Designing a nanobody against a plasmid stabilization system protein

The starting design is a 122-residue nanobody that lays its third binding loop, CDR3, against a plasmid stabilization system protein from Calycomorphotria hydatis. All structures and binding outcomes here are computational predictions, not measurements.

Target: MGRVRWTSAARQDLVDTLRYLAKENEQAARNFVNRLELKESIYTHQPDMGSFFPGLTDEIRYFVVSGYVVLYVTENDGIAIIRLVHGSRDIASLLS

Starting design: QVQLQESGGGLVQAGDSLRLSCTTSGSISSFGAMGWFRQAPGEEREFGASINSGGNTYYADSVKGRFTISRDNAKNTVYLQMNSLKAEDTAVYYCAASELEIRYSIRLFEYWGQGTQVTVSS

The two are predicted to dock like this:
């Protein structure tokens, strides 16, 4: 049974992302949530499918949703999402 | 506020053993990982050993076979047994903890003790 957890930082990232997308288009925000939920399910059950992010420790993996990078670590029974950031950001320096 | 308190450091001779203890102010079972890092004078803090909530342990190559990490959930304490100590083991030893089930990445450890000095004379 896979579980997904969100750290406090990741939950704040999600709130900020949804607020940004909803200002542009409420349907874009809903589409983002739907895609995120689908990806969460996939990677929770197969955590090793996520790629390593260049410049970060090999304990962090990621997947992409609508141009956003979702950083996570593998846990005993699933994943813990630690950040959600737009792919244009310098993600490696964000975690240094 | 999570607080970590190290104890057991001191001055010993090469070949000696020491056991470090780290006691937490909260329940140790709430952490996904706990570990020990060390910092020699003028050097960067480096990974030593860690133990996750499932009891799996990880060691830096420089200490593997000589150091053993363990935990006692009832006492909210993590131990580092250090055997066959060498002069290069001289450092301040820091206890660290994370809510995540991580192994060694210093940036992912959120909570830190103040450190305990270990000095190994030749």
């Amino acid at each position: 049974m896979g579980r997904v957890r969100w750290t406090s930082a990741a939950r704040q990232d999600l709130v900020d992302t949804l607020r940004y997308l909803a200002k542009e288009n409420e349907q874009a925000a809903r589409n983002f949530v739907n895609r995120l939920e689908l990806k969460e399910s996939i990677y929770t059950h197969q955590p090793d499918m996520g790629s390593f992010f260049p410049g970060l420790t090999d304990e962090i993996r990621y997947f992409v949703v609508s141009g956003y990078v979702v950083l996570y670590v593998t846990e005993n029974d699933g994943i813990a999402i630690i950040r959600l950031v737009h792919g244009s950001r310098d993600i490696a320096s964000l975690l240094s | 506020q999570v607080q970590l308190q190290e104890s057991g450091g001191g001055l010993v001779q090469a070949g000696d053993s020491l056991r470090l203890s780290c006691t937490t102010s909260g329940s140790i079972s709430s952490f996904g990982a706990m570990g020990w890092f060390r910092q020699a004078p003028g050097e960067e803090r480096e990974f030593g050993a860690s133990i996750n909530s499932g009891g799996n342990t990880y060691y830096a190559d420089s200490v593997k076979g000589r150091f053993t990490i363990s935990r006692d959930n009832a006492k909210n304490t993590v131990y580092l047994q250090m055997n066959s100590l060498k002069a290069e083991d001289t450092a301040v030893y820091y206890c660290a903890a994370s809510e995540l089930e991580i192994r060694y990445s210093i940036r992912l450890f959120e909570y830190w003790g103040q450190g305990t000095q270990v000095t190994v004379s030749s």

Numbering is sequential along each chain, not by an antibody scheme. Binder Arg103, Tyr104, Ser105 and Leu108 meet an acidic target loop, Thr57 to Ile60. Binder Leu100 rests on target strand residues Val73 and Ile82, while binder Glu101 meets a second target loop at Glu75 and Asn76. Every substitution is made in the binder, and each design is built from and compared with the best design so far.

1. Q: What do Ile102→Val, Arg103→Leu and Leu108→Trp do in CDR3? A: They are predicted to be very harmful. Arg103 had a salt bridge to target Glu59, Leu108 lay against target Ile60, and Ile102 only grazed the surface. The new design has no reliable pose, and no single substitution can be blamed.

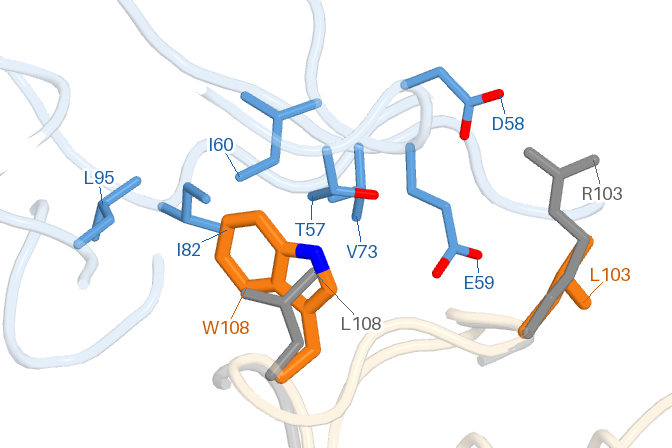
Leu108→Trp and Arg103→Leu are overlaid on the earlier pose, with old side chains gray, new ones orange and target residues, including Glu59 and Ile60, blue. Here and below, any dashes link polar atoms that lie close in one sampled model; a bond that most other predictions lack is treated as absent in the text.

2. Q: How does Glu101→Gln in CDR3 fare? A: Predicted affinity is higher, and Gln101 is kept. It makes the same hydrogen bonds and packing with target Glu75 and Asn76, so contacts do not explain the gain. Removing a negative charge beside Glu75 may relieve repulsion.

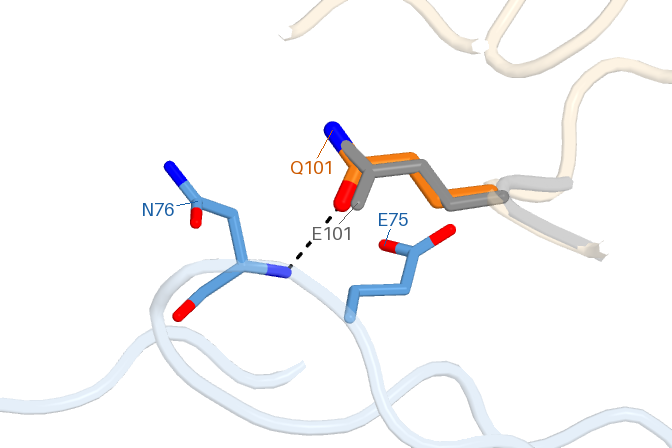
Glu101→Gln is shown beside target Glu75 and Asn76.

3. Q: What follows from Tyr104→Trp in CDR3? A: The modelled interaction gets much weaker, with no dependable pose. Tyrosine hydrogen-bonded to target Asp58 and lay against Glu59. Tryptophan is bulkier and lacks the hydroxyl, and either difference could matter.

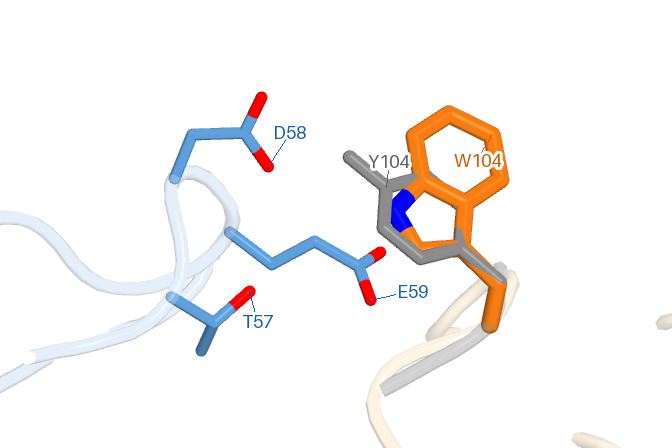
Tyr104→Trp is shown with target Thr57, Asp58 and Glu59.

4. Q: What about Ile102→Met with Tyr104→Phe? A: The predicted effect is strongly negative, and the binder's placement becomes uncertain. Phenylalanine keeps the ring but cannot supply the hydrogen bond to target Asp58. Flexible methionine may also fit target Val73 less well than branched isoleucine did.

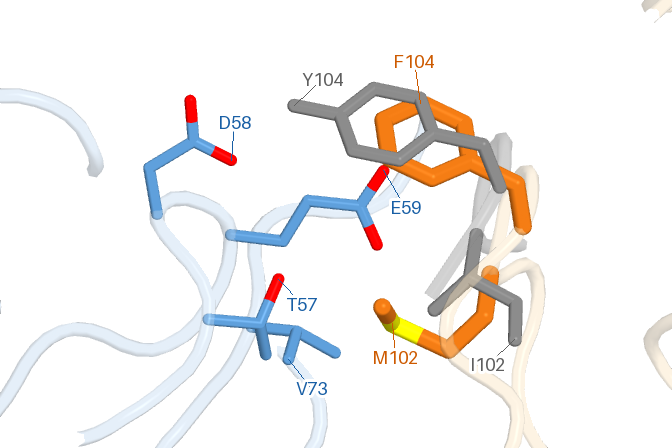
Tyr104→Phe and Ile102→Met appear with target Asp58, Glu59 and Val73.

5. Q: How do Arg103→Asn, Tyr104→Phe and Leu108→Pro fare together? A: Predicted affinity is far lower, and no trustworthy pose emerges. The design gives up the charge that paired with target Glu59, the hydroxyl suited to Asp58 and the leucine that covered Ile60. Proline may also distort CDR3.

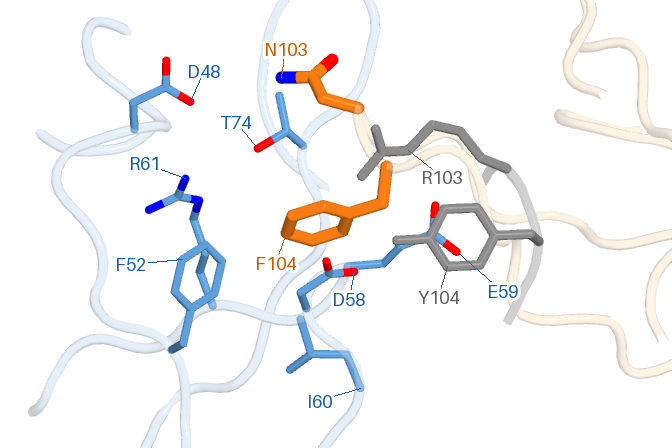
Tyr104→Phe and Arg103→Asn are overlaid on the earlier pose near target Asp58 and Glu59.

6. Q: What does Gln101→Ala do? A: The modelled interaction gets weaker. Alanine keeps the backbone hydrogen bond and packing with target Glu75 but no longer reaches Asn76. Binder Asn52 and Ser53 gain hydrogen bonds to that asparagine, apparently without making up for the longer side chain.

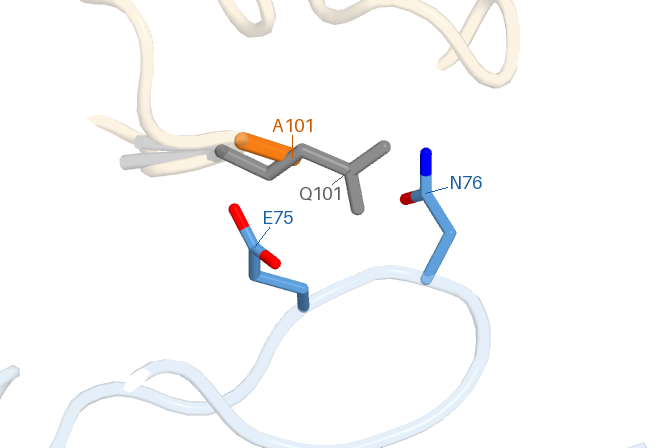
Gln101→Ala is shown beside target Glu75 and Asn76.

7. Q: What happens with Leu100→Trp and Arg107→Leu in CDR3? A: The pair is predicted to be very harmful, leaving the pose unresolved. Tryptophan may be too large for leucine's place on target Val73 and Ile82. Arg107, which rested on target Ser96, changes too, so crowding is only one possible cause.

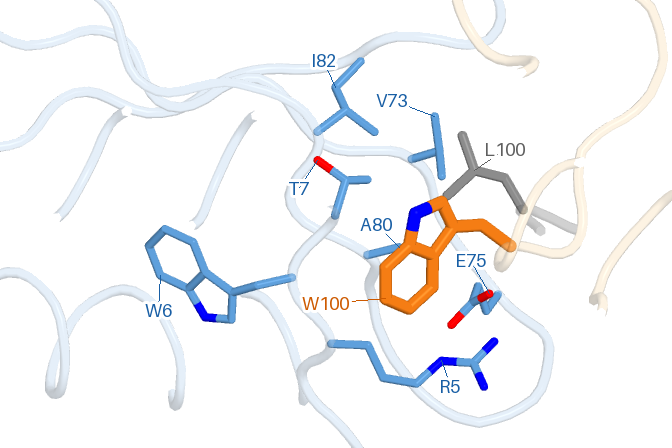
Leu100→Trp is shown among target Arg5, Val73, Ala80 and Ile82.

8. Q: What is the effect of Gln101→His with Tyr104→Val? A: Predicted affinity is much lower, and the binder cannot be placed reliably. Valine cannot reproduce tyrosine's hydrogen bond to target Asp58, and histidine may not match glutamine's fit at target Glu75 and Asn76.

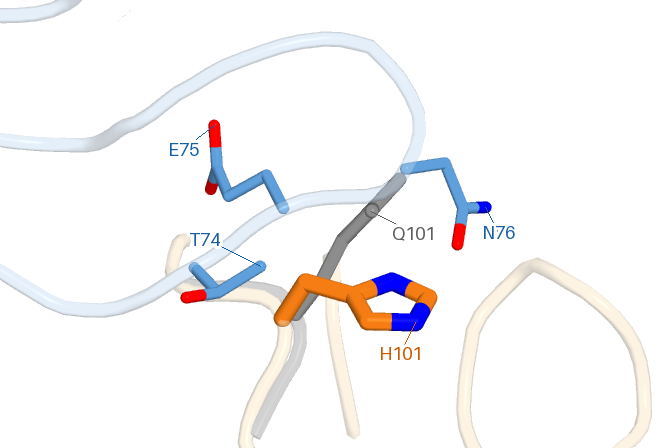
Gln101→His is shown with target Thr74, Glu75 and Asn76.

9. Q: What about Gly54→Arg in CDR2 with Arg107→Val in CDR3? A: The predicted effect is positive, and both are carried forward. Arg54 leans on target Asn76, where glycine had no steady contact, and its charge may suit that acidic loop. Val107 trades packing on target Ser96 for glancing contact with Thr57 and Leu95. Either substitution could account for the gain.

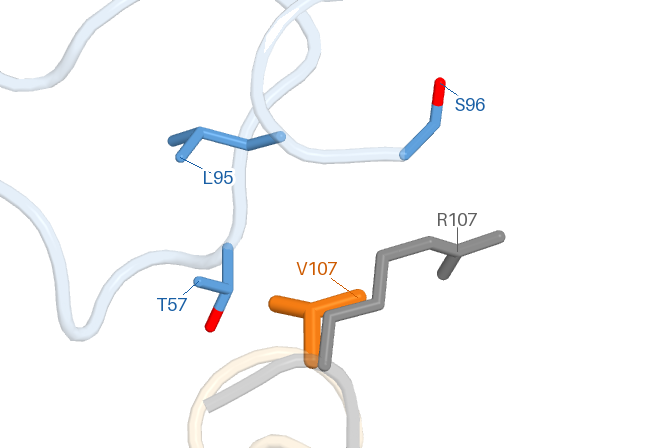
Arg107→Val is shown with target Thr57, Leu95 and Ser96.

10. Q: What do Asn52→Gln in CDR2 and Ile102→Asn and Ser105→Tyr in CDR3 do? A: The modelled interaction gets far weaker, with no credible pose. Asn52 only brushed target Asn76, but Ser105 hydrogen-bonded to target Thr57 and Glu59, where tyrosine may not fit. Polar Asn102 also seems a poor partner for target Val73.

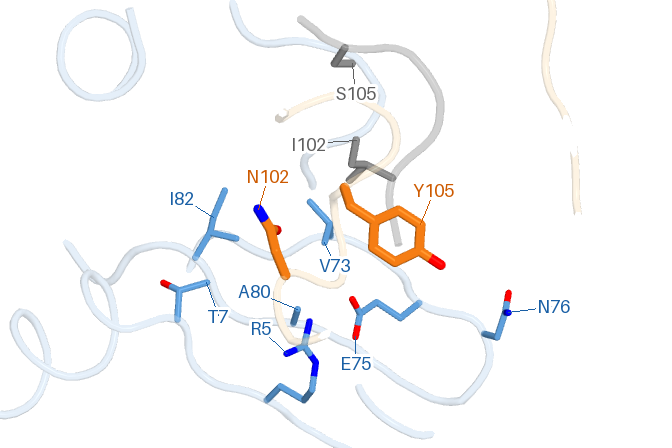
Ser105→Tyr and Ile102→Asn are overlaid on the earlier pose, with target Val73, Glu75 and Ile82 drawn.

11. Q: How does Arg54→Gly with Gln101→Asn fare? A: Predicted affinity is lower. The shorter Asn101 still hydrogen-bonds to target Glu75 and Asn76 but no longer packs against them, and Gly54 loses touch with target Asn76. Thinner coverage of this loop probably explains the drop.

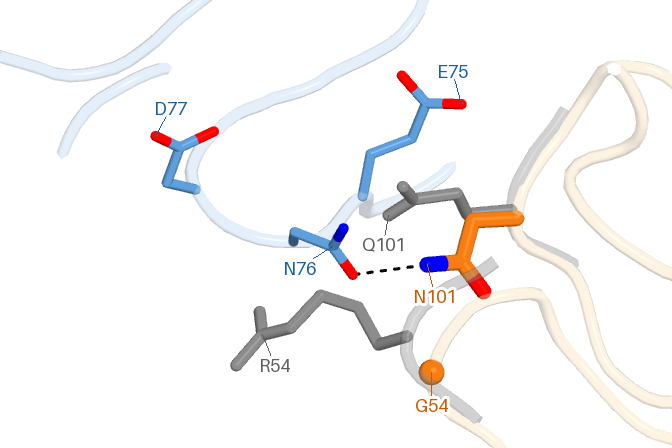
Gln101→Asn and Arg54→Gly appear with target Glu75, Asn76 and Asp77.

12. Q: What does Arg103→Asn do alone? A: It is predicted to be very harmful, and no reliable pose remains. Short, neutral asparagine cannot form arginine's salt bridge to target Glu59. With nothing else changed, this suggests that arginine's charge and reach help anchor CDR3.

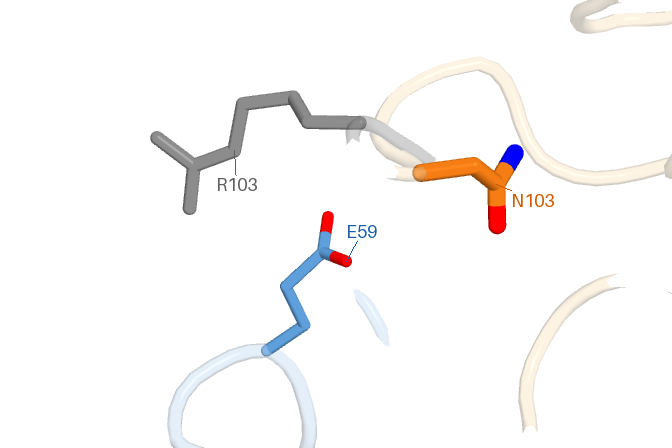
Arg103→Asn is overlaid on the earlier pose beside target Glu59.

13. Q: What follows from Arg54→Tyr? A: It is predicted to be harmless but no improvement, so Arg54 stays. Tyrosine still rests on target Asn76 and adds a hydrogen bond to Asp77, while binder Gln101 loses its packing on Asn76. These changes may cancel out.

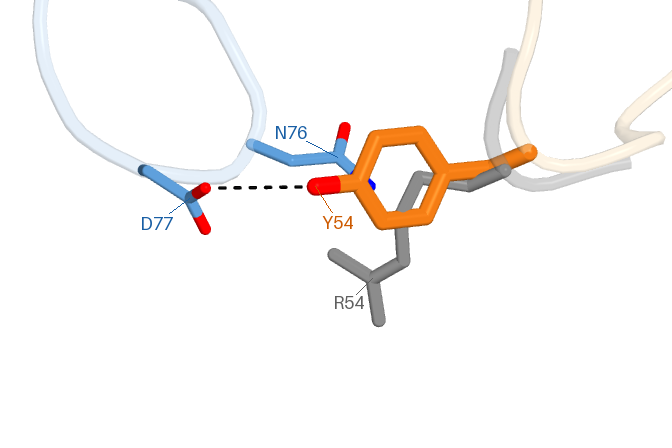
Arg54→Tyr is shown beside target Asn76 and Asp77.

14. Q: What happens with Leu100→Thr, Ile102→Met and Leu108→Ala? A: The predicted effect is strongly negative, and the pose is uncertain. The original side chains covered hydrophobic target residues Ile60, Val73 and Ile82. Altering them all at once may remove too much close packing.

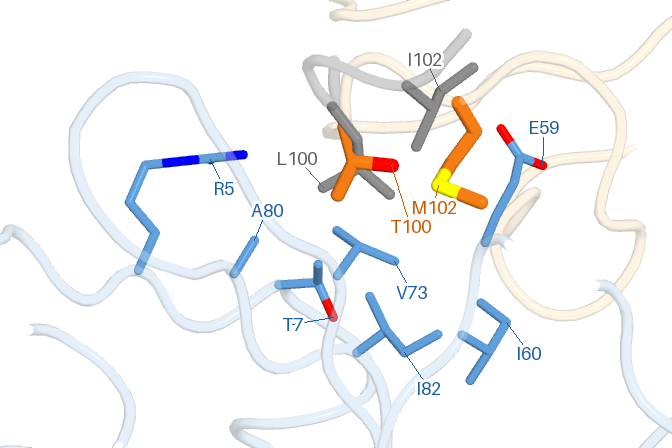
Leu100→Thr and Ile102→Met appear with target Ile60, Val73 and Ile82.

15. Q: What about Arg54→Tyr with Ser105→Asn? A: Predicted affinity is far lower. Tyr54 still lies on target Asn76 and was neutral alone, which points to Asn105. It keeps hydrogen bonds to target Glu59 but loses serine's bond to Thr57. Binder Tyr104 also stops packing on Glu59 as binder Leu108 starts, suggesting that the larger residue disturbs the local fit.

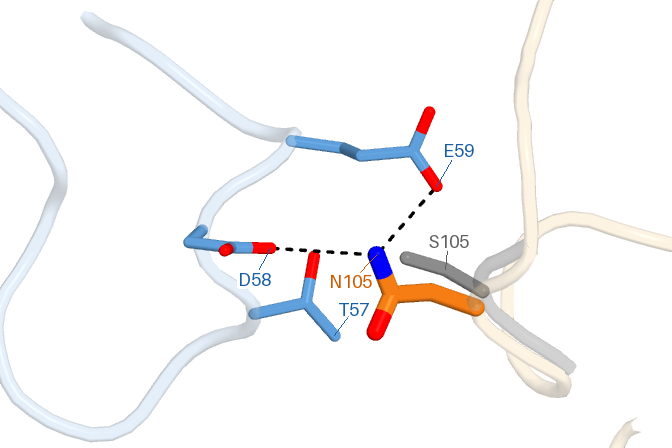
Ser105→Asn is shown with target Thr57, Asp58 and Glu59.

16. Q: What do Leu100→Ala, Val107→Thr and Glu110→Lys do in CDR3? A: The modelled interaction gets stronger, and all three are kept. Lys110 hydrogen-bonds to target helix residue Ser8, whereas glutamate had no steady contact. Ala100 only skims the strands leucine rested on, and Thr107 remains peripheral. Binder Asn52 and Asn56 gain hydrogen bonds to target Asn76, and binder Glu99 gains packing on target Thr7, though binder Gln101 loses its packing on Asn76. Alanine may let its neighbours settle closer, but no substitution is tested alone.

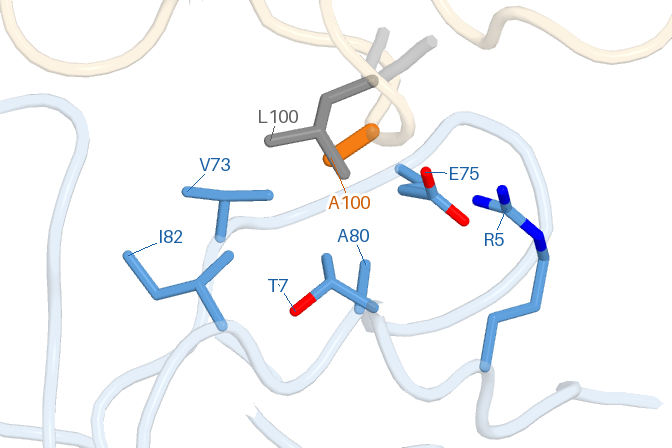
Leu100→Ala is shown among target Arg5, Val73, Ala80 and Ile82.

17. Q: How does Glu99→His in CDR3 fare? A: It is predicted to be very harmful. Glutamate hydrogen-bonded to both the side chain and backbone of target Ser8, and through its own backbone to Arg5. Histidine makes only faint contacts, and the pose shifts. Despite new contacts elsewhere, binder Asn52 and Arg54 lose their hold on target Asn76, and Arg54 loses a salt bridge to target Asp77. The carboxylate probably helps position the binder.

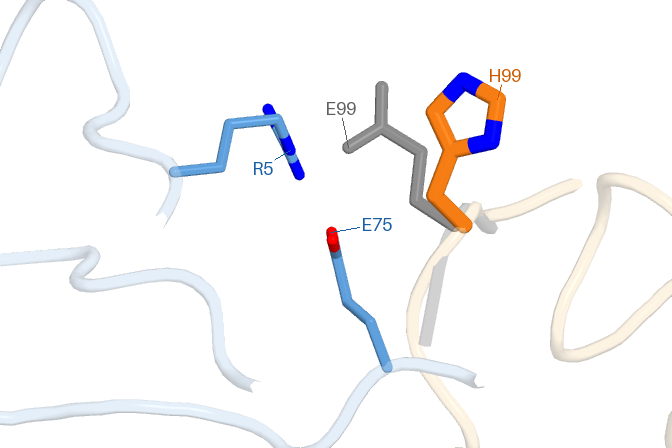
Glu99→His is shown near target Arg5 and Glu75, with the old binder overlaid on the new pose.

18. Q: What is the effect of Asn56→Ser in CDR2 with Ala100→Leu and Arg103→Trp? A: Predicted affinity is much lower, with no dependable pose. Losing the salt bridge to target Glu59 is a likely cause, given design 12. Serine may also miss target Asn76, and leucine, tolerated earlier, cannot be judged separately.

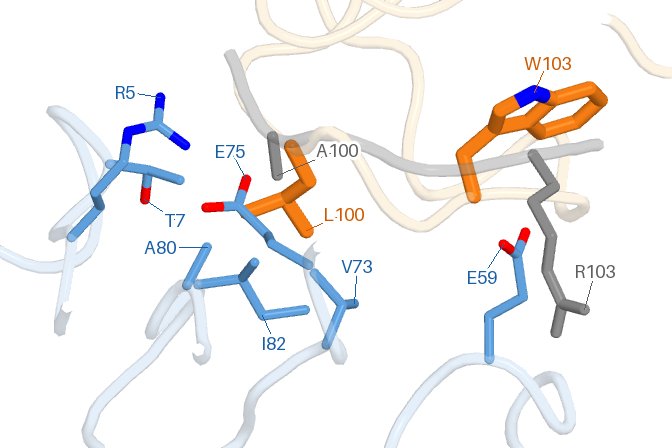
Ala100→Leu and Arg103→Trp are overlaid on the earlier pose near target Glu59, Val73 and Ile82.

Design 16 is the best overall, with far higher predicted affinity than the start and a confidently modelled interface. It carries Gly54→Arg, Leu100→Ala, Glu101→Gln, Arg107→Thr and Glu110→Lys.

Final design: QVQLQESGGGLVQAGDSLRLSCTTSGSISSFGAMGWFRQAPGEEREFGASINSRGNTYYADSVKGRFTISRDNAKNTVYLQMNSLKAEDTAVYYCAASEAQIRYSITLFKYWGQGTQVTVSS

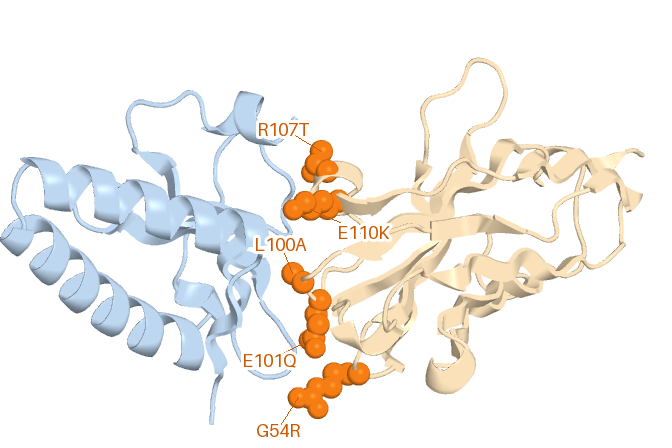
The final complex is shown with the target pale blue, the binder pale orange and side chains that differ from the start as orange spheres.

Against the target's Thr57 to Glu59 stretch, the predictions favor a binder with long, positive Arg103, hydroxyl-bearing aromatic Tyr104 and small, polar Ser105. Beside them, hydrophobic Ile102 and Leu108 cover target Val73 and Ile60, though neither is varied alone. At target Glu75 to Asp77, they favor neutral, polar Gln101, supported by the Asn52 and Asn56 amides and a large residue, arginine or tyrosine, at binder position 54. At target Ser8, they favor the Glu99 carboxylate, while Lys110 and small Ala100 are supported only as a set with Thr107.

The predictions argue against losing the charge at binder position 103, replacing Tyr104 or Glu99, enlarging Ser105, or making position 101 acidic or shorter.